# Antibody Fv variants against a toxin from Aquificota

Target, a toxin from Aquificota (possibly one domain of it): MVFTWDTDKNQKLKNSEDRNFKGFEDVILAILEDRLLDILENKNYPNQVILVVEIEDYIYAVPTILSIEEYEEGKTIFAEFKTLYPSRKLSKMYKGGKKNE

Starting Fv, numbered sequentially along each chain: VH: EVQLVESGGGLVKPGGSLKLSCAASGFTFSKKWMSWVRQSPEKRLEWVAEVKYDGSVKYYPDTLTGRFTISRDNAKNTLYLEMTSLRSEDTAMYYCASLGLIGSYWGQGTLVTVSA VL: DIVMTQSPSSLAVSVGEKVTMSCRSSQSLGNSLIAFLLLAWFQQKPGQSPKMLIYWGLTRASGVPDRFTGSGSGTDFTLTISSVQAEDLAVYYCKQSGSYITFGGGTKLEIK

Here is the predicted structure of the unmutated complex.
């Protein structure tokens, strides 16, 4: 998978208290550490998905454009991160467990 | 070198109970979701339980909810599966595994045989 | 629960032949791109535990030869081996990783 993002957007996120100063590099590290918890449809932007990641005990939503492109002799997934935000709604879903307990 | 070593398998009568253990080494156990996967004599793979890296969240297939309990002890780098009310269809090789989206680790399995 | 159905259940080919095997989910895993992120393929050689071949539907795991390729969309997924080698004798499983983890029934590959 190849990850891309808008550099100016990333700097804005890393300087934002509302985002706990997290940037897209933190999303990549979470994915590599197996902290990508789910992938949801984005009802507001049908060509985007929402990556559900855990970073430092908080749950973040990461709206992302995914595409599959020919690269060399094969197909490669390209993921363009659009933004990230902490989510109380998703924290309830994923910190509380699914069936209970 | 990653190692997952299961133990506690054996022969048990229907209705009995058994607790499996899995000793982990060669990776940061407390950062990984852990799973139990069983393989029947017919070679079908079935996921039976999963637990979050801190032990706080547990998942089971609907068909097994209530009979199997997964747990972990991060201080001992050990994963557990407690099985109760065992049936002949629970006869399988039980694998300790980490089933990440980008990679996996598997043990060699421990055999559980449920027979009268 | 999502059922993953694999076909064929078994096949036998000669070294150097191309092999294609299928995996179908009983329900949509989301849009076609989500399907790739939730689907993996596993190889189990005789006497061994399973080993991941493909993750995210099309990405080869470390050390996996480029003769193995994954593809698919919606509920239909394919593993292709472009030129089978003797060491590819194994059972191949697909796995989906949504809310529950489900494996397909497997495809047994034999070498003539």
């Amino acid at each position: 998978m190849v990850f891309t993002w808008d550099t100016d957007k990333n700097q804005k996120l890393k300087n934002s208290e509302d985002r706990n100063f997290k940037g897209f590099e933190d999303v990549i590290l979470a994915i590599l550490e197996d902290r990508l918890l789910d992938i949801l449809e984005n009802k507001n932007y049908p060509n985007q998905v929402i990556l559900v990641v855990e970073i430092e005990d908080y749950i973040y939503a990461v709206p992302t454009i995914l595409s599959i492109e020919e690269y060399e002799e094969g197909k490669t997934i390209f993921a363009e991160f659009k933004t990230l935000y902490p989510s109380r709604k998703l924290s309830k879903m994923y910190k509380g467990g699914k069936k209970n307990e | 070198e990653v190692q997952l070593v299961e133990s506690g398998g054996g022969l048990v009568k229907p209705g009995g109970s058994l607790k499996l253990s899995c000793a982990a080494s060669g990776f940061t156990f407390s950062k990984k979701w852990m799973s139990w996967v069983r393989q029947s004599p017919e070679k079908r793979l079935e996921w039976v339980a999963e637990v979050k890296y801190d032990g706080s969240v547990k998942y089971y297939p609907d068909t097994l909810t209530g009979r199997f309990t997964i747990s972990r002890d991060n201080a001992k780098n050990t994963l557990y599966l407690e099985m109760t009310s065992l049936r002949s269809e629970d006869t399988a090789m039980y694998y300790c595994a980490s089933l990440g989206l980008i990679g996996s680790y598997w043990g060699q399995g421990t055999l559980v045989t449920v027979s009268a | 629960d999502i059922v993953m159905t694999q076909s064929p259940s078994s096949l036998a080919v000669s070294v150097g032949e191309k092999v294609t095997m299928s995996c179908r989910s009983s329900q949509s895993l989301g849009n076609s791109l989500i399907a790739f992120l939730l689907l993996a393929w596993f190889q189990q050689k005789p006497g061994q535990s399973p080993k991941m071949l493909i993750y995210w539907g099309l990405t080869r795991a470390s050390g996996v030869p480029d003769r193995f390729t994954g593809s698919g969309s919606g509920t239909d997924f394919t593993l292709t081996i472009s030129s089978v080698q003797a060491e590819d004798l194994a059972v191949y499983y697909c796995k989906q990783s949504g809310s529950y983890i489900t494996f397909g029934g497997g495809t047994k590959l034999e070498i003539k």

All structures and binding outcomes here came from computational prediction, not measurement.

## 1. VL 100

Leucine in place of VL Tyr100 was predicted to be beneficial and was carried forward. Neither side chain at this CDR-L3 position made steady contact with the target, so the contacts did not explain the gain.

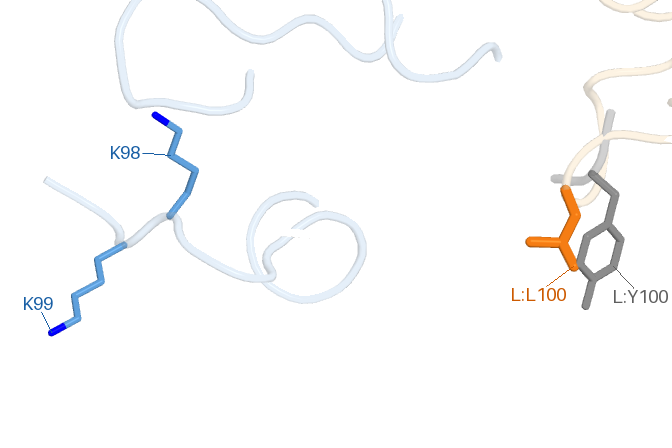
Leucine (orange) in place of VL Tyr100 (gray), with target Lys98 and Lys99 (blue). Each close-up shows one of several predicted models, with close polar atoms joined by dashes; a bond that most other predictions lack is treated as absent in the text.

## 2. VH 32, VL 34 and 37

With methionine in place of VH Lys32, arginine in place of VL Ile34 and phenylalanine in place of VL Leu37, predicted affinity decreased sharply. Lys32 had rested against target Asp34, while the CDR-L1 pair had covered target Ile39, Glu41, Val49 and Leu66. Charge and bulk may have suited that largely nonpolar surface poorly, but the complex could not be modelled reliably.

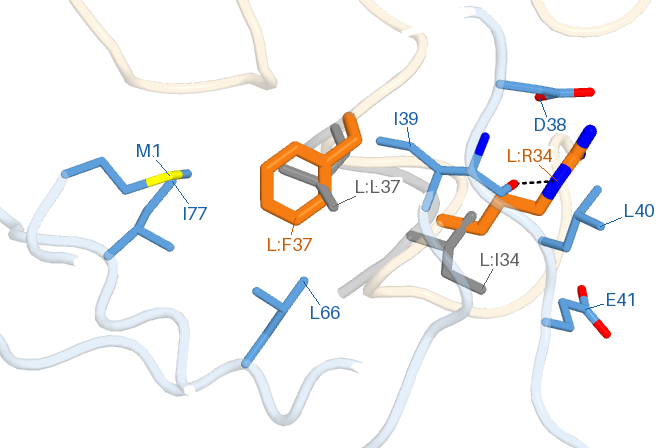
Arginine and phenylalanine in place of VL Ile34 and Leu37, with target Ile39, Glu41 and Leu66.

## 3. VH 54 and 100, VL 33 and 37

This variant put tyrosine in place of VH Asp54, proline in place of VH Gly100, asparagine in place of VL Leu33 and glycine in place of VL Leu37. Predicted affinity was lower. The Fv shifted, and Tyr54 reached the target's Lys95–Lys98 stretch, while Pro100 added little. Losing the leucines' packing against target Ile39, Leu66 and Ile68, along with VH Lys52's salt bridge to target Glu54, probably outweighed the gains.

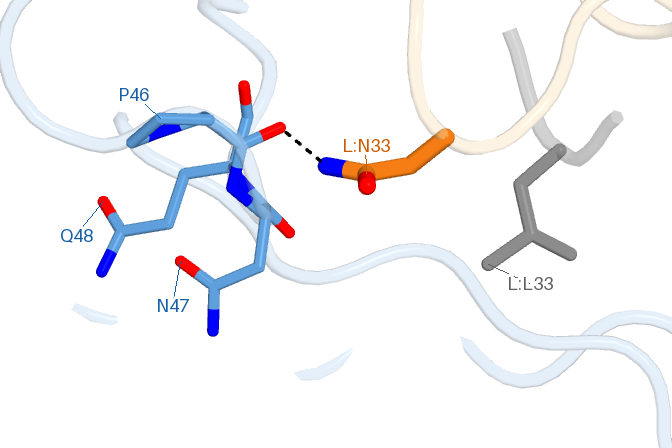
Asparagine in place of VL Leu33, old binder overlaid on the new pose, with target Pro46, Asn47 and Gln48.

## 4. VH 102

Arginine in place of VH Ile102 was expected to reduce affinity. Both side chains reached target Leu32 from CDR-H3, but a charged one was presumably a poorer partner for leucine. A new hydrogen bond from VH Tyr59 to the target's Lys98 backbone did not compensate.

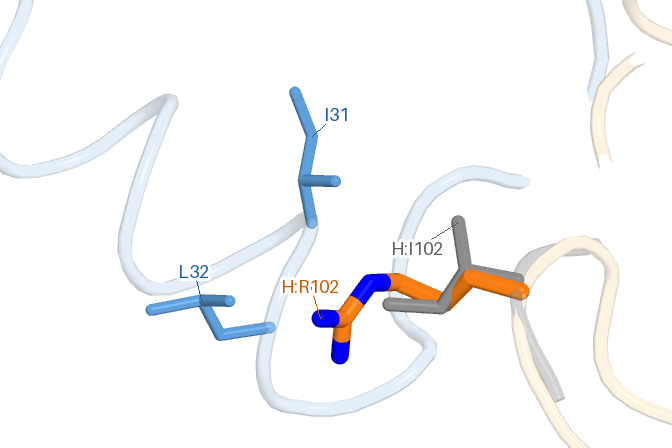
Arginine in place of VH Ile102, with target Ile31 and Leu32.

## 5. VL 58

Phenylalanine in place of VL Leu58, in CDR-L2, was predicted to be deleterious. The ring kept leucine's contacts with target Ile68 and Ile77 and added Lys75 and Thr76. This broader footprint left the decline unexplained.

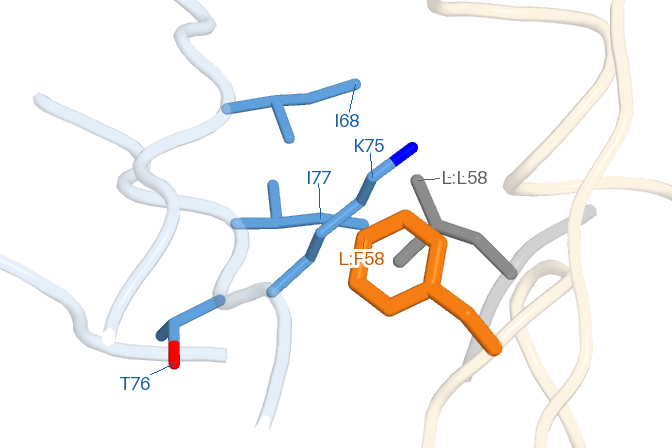
Phenylalanine in place of VL Leu58, with target Ile68 and Lys75–Ile77.

## 6. VH 33, 53 and 57, VL 58

Phenylalanine in place of VH Trp33, arginine in place of VH Tyr53, isoleucine in place of VH Val57 and serine in place of VL Leu58 were together predicted to be neutral, and were not kept. In a shifted pose, Arg53 took over VH Lys52's salt bridge to target Glu54. Phe33 moved from target Leu37 to Tyr94, and Ile57 met target Met93 and Gly96. Ser58 gave up packing against target Ile68 and Ile77, so gains and losses may have cancelled.

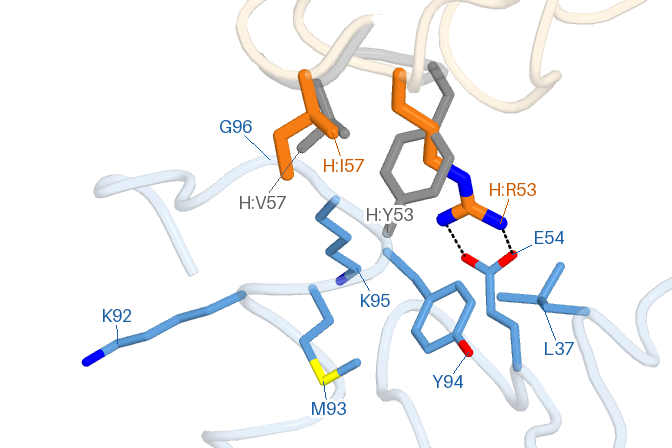
Arginine and isoleucine in place of VH Tyr53 and Val57, old binder overlaid on the new pose, with target Glu54, Met93 and Lys95.

## 7. VH 102, VL 33 and 59

With phenylalanine in place of VH Ile102, histidine in place of VL Leu33 and isoleucine in place of VL Thr59, predicted affinity decreased. Phe102 added contact with target Ile31, and Ile59 settled against target Ile77 as VL Leu58 left it. The more polar His33 lost leucine's close fit to target Leu66 and Ile68, a plausible cause of the decline.

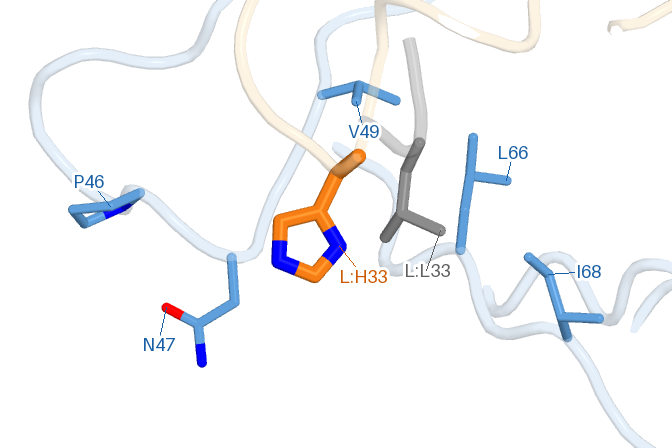
Histidine in place of VL Leu33, with target Pro46, Asn47, Leu66 and Ile68.

## 8. VH 52, 56 and 101, VL 33

This variant had leucine in place of VH Lys52, alanine in place of VH Ser56, isoleucine in place of VH Leu101 and valine in place of VL Leu33. Predicted affinity was much lower, and no dependable structure emerged. It removed the charge paired with target Glu54 and reshaped side chains lying against target Leu36, Leu66 and Ile68, but no single cause could be assigned.

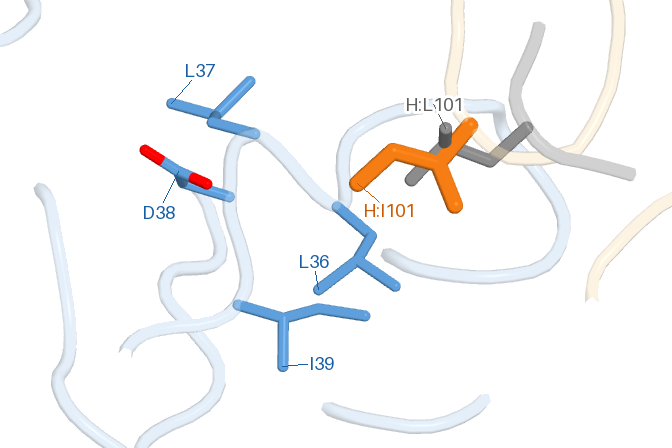
Isoleucine in place of VH Leu101, with target Leu36–Ile39.

## 9. VH 103, VL 30 and 99

With threonine in place of VH Gly103, serine in place of VL Gly30 and arginine in place of VL Ser99, predicted affinity increased greatly, making this the best design so far. The old residues had made little or no contact. In a shifted pose, Thr103 in CDR-H3 hydrogen-bonded to target Asp34 and Ser30 in CDR-L1 to target Glu41, each through both backbone and side chain. Arg99 in CDR-L3 bonded through its backbone to target Asp38, hydrogen-bonded to the target's Met93 backbone and lay against Tyr94. Pairing donors with acidic residues probably helped, although no substitution was tested alone.

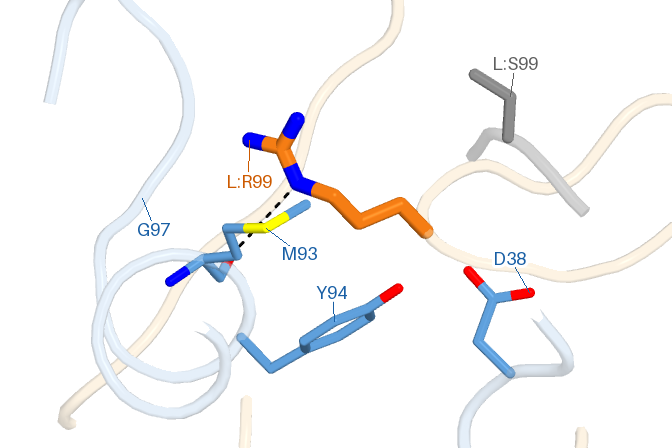
Arginine in place of VL Ser99, old binder overlaid on the new pose, with target Asp38, Met93 and Tyr94.

## 10. VH 52, 100 and 101, VL 31

Glutamate in place of VH Lys52, histidine in place of VH Gly100, asparagine in place of VH Leu101 and histidine in place of VL Asn31 were together predicted to be strongly deleterious. His100 and Asn101 hydrogen-bonded to the target's Leu36 backbone, and His31 stayed on target Val49. However, the salt bridge to target Glu54 disappeared, as did VH Tyr53's bond to target Asp57. Repulsion between Glu52 and this acidic patch may have contributed.

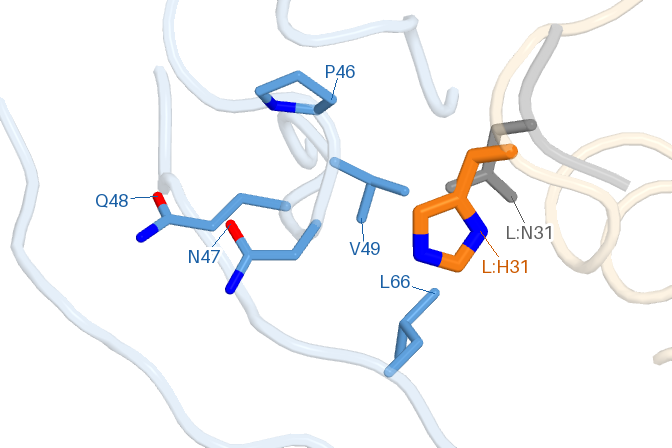
Histidine in place of VL Asn31, with target Pro46–Val49 and Leu66.

## 11. VH 33 and 53, VL 58

Tyrosine in place of VH Trp33, tryptophan in place of VH Tyr53 and phenylalanine in place of VL Leu58 left predicted affinity about unchanged, and the variant was set aside. Tyr33 gained packing on target Leu37 and a hydrogen bond to Glu54. Trp53 retained target Arg35 and Glu54 as partners but lost Asp57. Phe58 again added contact with target Thr76; unfavorable alone, it may have masked a VH benefit.

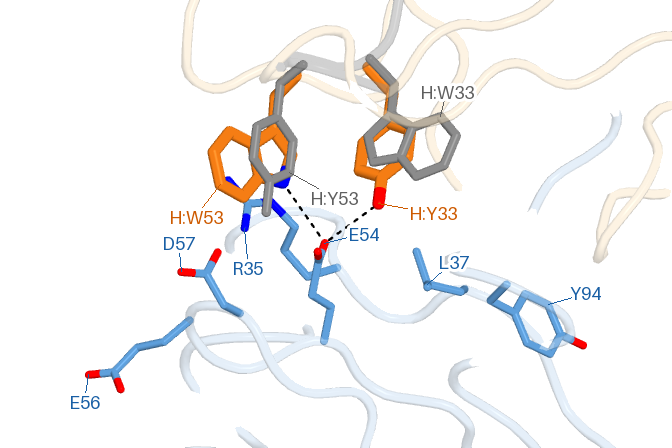
Tyrosine and tryptophan in place of VH Trp33 and Tyr53, with target Arg35, Leu37 and Glu54.

## 12. VH 53 and 100, VL 29 and 99

Histidine in place of VH Tyr53, serine in place of VH Gly100, valine in place of VL Leu29 and serine in place of VL Arg99 were jointly expected to reduce affinity. The Fv moved, and Ser100 hydrogen-bonded to target Asp34. The other, shortened side chains seemingly lacked reach: His53 only grazed target Glu54, Val29 left target Glu41, and Ser99 made no lasting contact.

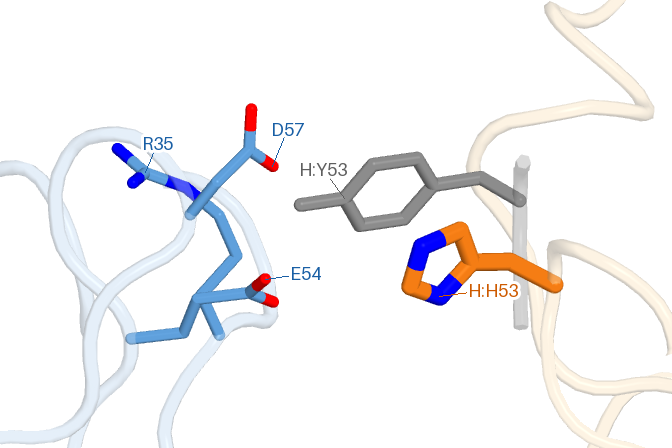
Histidine in place of VH Tyr53, old binder overlaid on the new pose, with target Arg35, Glu54 and Asp57.

## 13. VL 37

With tryptophan in place of VL Leu37, predicted affinity was far lower. Leucine had sat against target Ile39, Leu66 and Ile77. Tryptophan lost Ile77 but extended to target Met1, Phe3, Leu36, Leu51 and Ala79. Despite touching more of this hydrophobic site, the ring may have been too large to fit without strain.

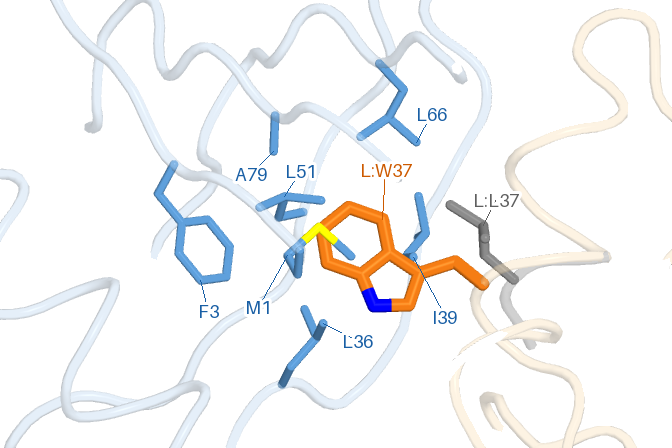
Tryptophan in place of VL Leu37, with target Phe3, Ile39, Leu51 and Leu66.

## 14. VH 33, 52, 53 and 57

In VH, tyrosine in place of Trp33, valine in place of Lys52, tryptophan in place of Tyr53 and glycine in place of Val57 were together expected to enhance affinity, and were carried forward. Val52 traded the salt bridge with target Glu54 for packing on target Lys95, which Gly57 no longer touched. Trp53 gave up tyrosine's hydrogen bonds and spread across target Leu37, Glu54, Ile59 and Lys95. Where Trp33 had made little contact, Tyr33 lay against target Tyr94 and bonded to its backbone. The same aromatics appeared in variant 11, suggesting that smaller neighbors now let them settle differently.

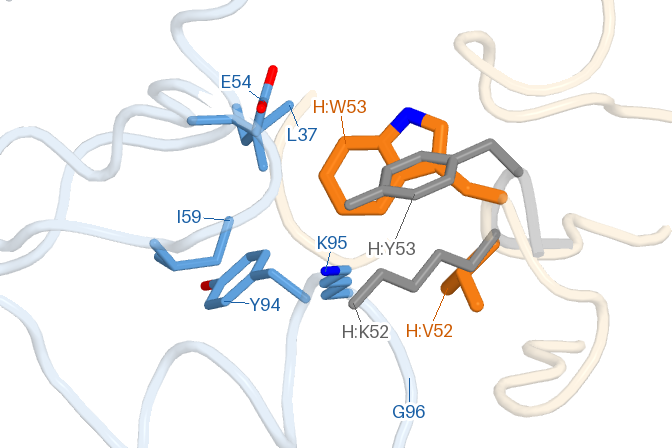
Valine and tryptophan in place of VH Lys52 and Tyr53, old binder overlaid on the new pose, with target Leu37, Glu54, Ile59 and Lys95.

## 15. VH 56, 57 and 100, VL 33

This variant carried tyrosine in place of VH Ser56, leucine in place of VH Gly57, proline in place of VH Gly100 and lysine in place of VL Leu33. Predicted affinity decreased steeply, and the binding mode was uncertain. Possible causes included crowding at target Gly96 and Gly97, where Ser56 had packed and hydrogen-bonded, and a charge where Leu33 had covered target Leu66–Ile68.

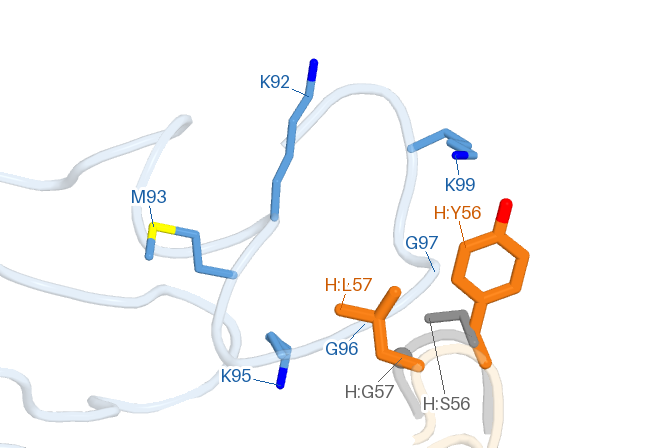
Tyrosine and leucine in place of VH Ser56 and Gly57, with target Lys95–Gly97.

## 16. VH 52 and 100, VL 29

Lysine in place of VH Val52, serine in place of VH Gly100 and aspartate in place of VL Leu29 were predicted to be highly deleterious as a set. Lys52 restored the salt bridge to target Glu54 and Ser100 bonded to target Asp34, but VH Trp53 withdrew from target Ile59 and Lys95. Asp29 lost leucine's packing on target Glu41 and may have repelled it.

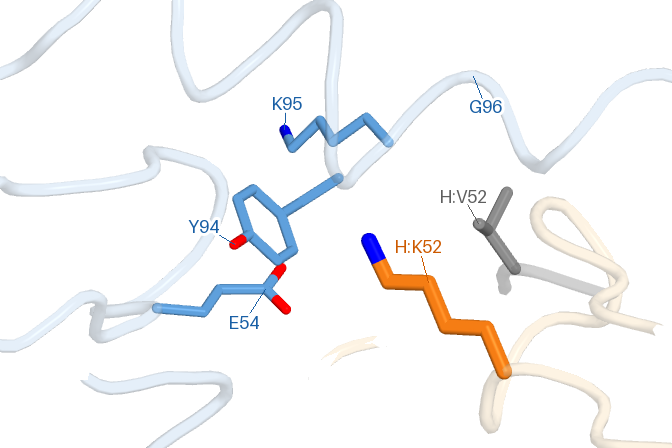
Lysine in place of VH Val52, with target Glu54 and Tyr94–Gly96.

## Final design and target preferences

Variant 14, which also carried the substitutions of variants 1 and 9, was best overall, with far higher predicted affinity than the start and a confidently modelled interface.

Final sequence: VH: EVQLVESGGGLVKPGGSLKLSCAASGFTFSKKYMSWVRQSPEKRLEWVAEVVWDGSGKYYPDTLTGRFTISRDNAKNTLYLEMTSLRSEDTAMYYCASLGLITSYWGQGTLVTVSA VL: DIVMTQSPSSLAVSVGEKVTMSCRSSQSLSNSLIAFLLLAWFQQKPGQSPKMLIYWGLTRASGVPDRFTGSGSGTDFTLTISSVQAEDLAVYYCKQSGRLITFGGGTKLEIK

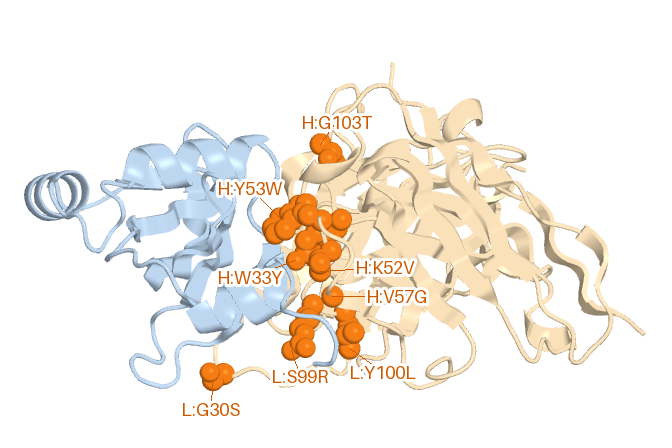
The final complex, with the target pale blue, the binder pale orange and side chains differing from the start as orange spheres.

The predictions favored medium-sized aliphatic side chains at VL 33, 34, 37 and 58, over the target's hydrophobic strand residues Ile39, Val49, Leu66, Ile68 and Ile77, and at VH 102, against target Leu32. Around these, they favored small hydrogen-bond donors at VH 103 and VL 30, facing target Asp34 and Glu41, in combination with arginine at VL 99. Near target Leu37, Ile59, Tyr94 and Lys95, they preferred aromatics at VH 33 and 53 with small neighbors at VH 52, 56 and 57, even at the cost of a salt bridge.

The clearest things to avoid, each predicted to be deleterious alone, were tryptophan at VL 37, phenylalanine at VL 58 and arginine at VH 102. Combined variants also argued against polar residues at VL 33 and acidic ones facing target Glu41 or Glu54. Extra contact alone did not ensure higher predicted affinity.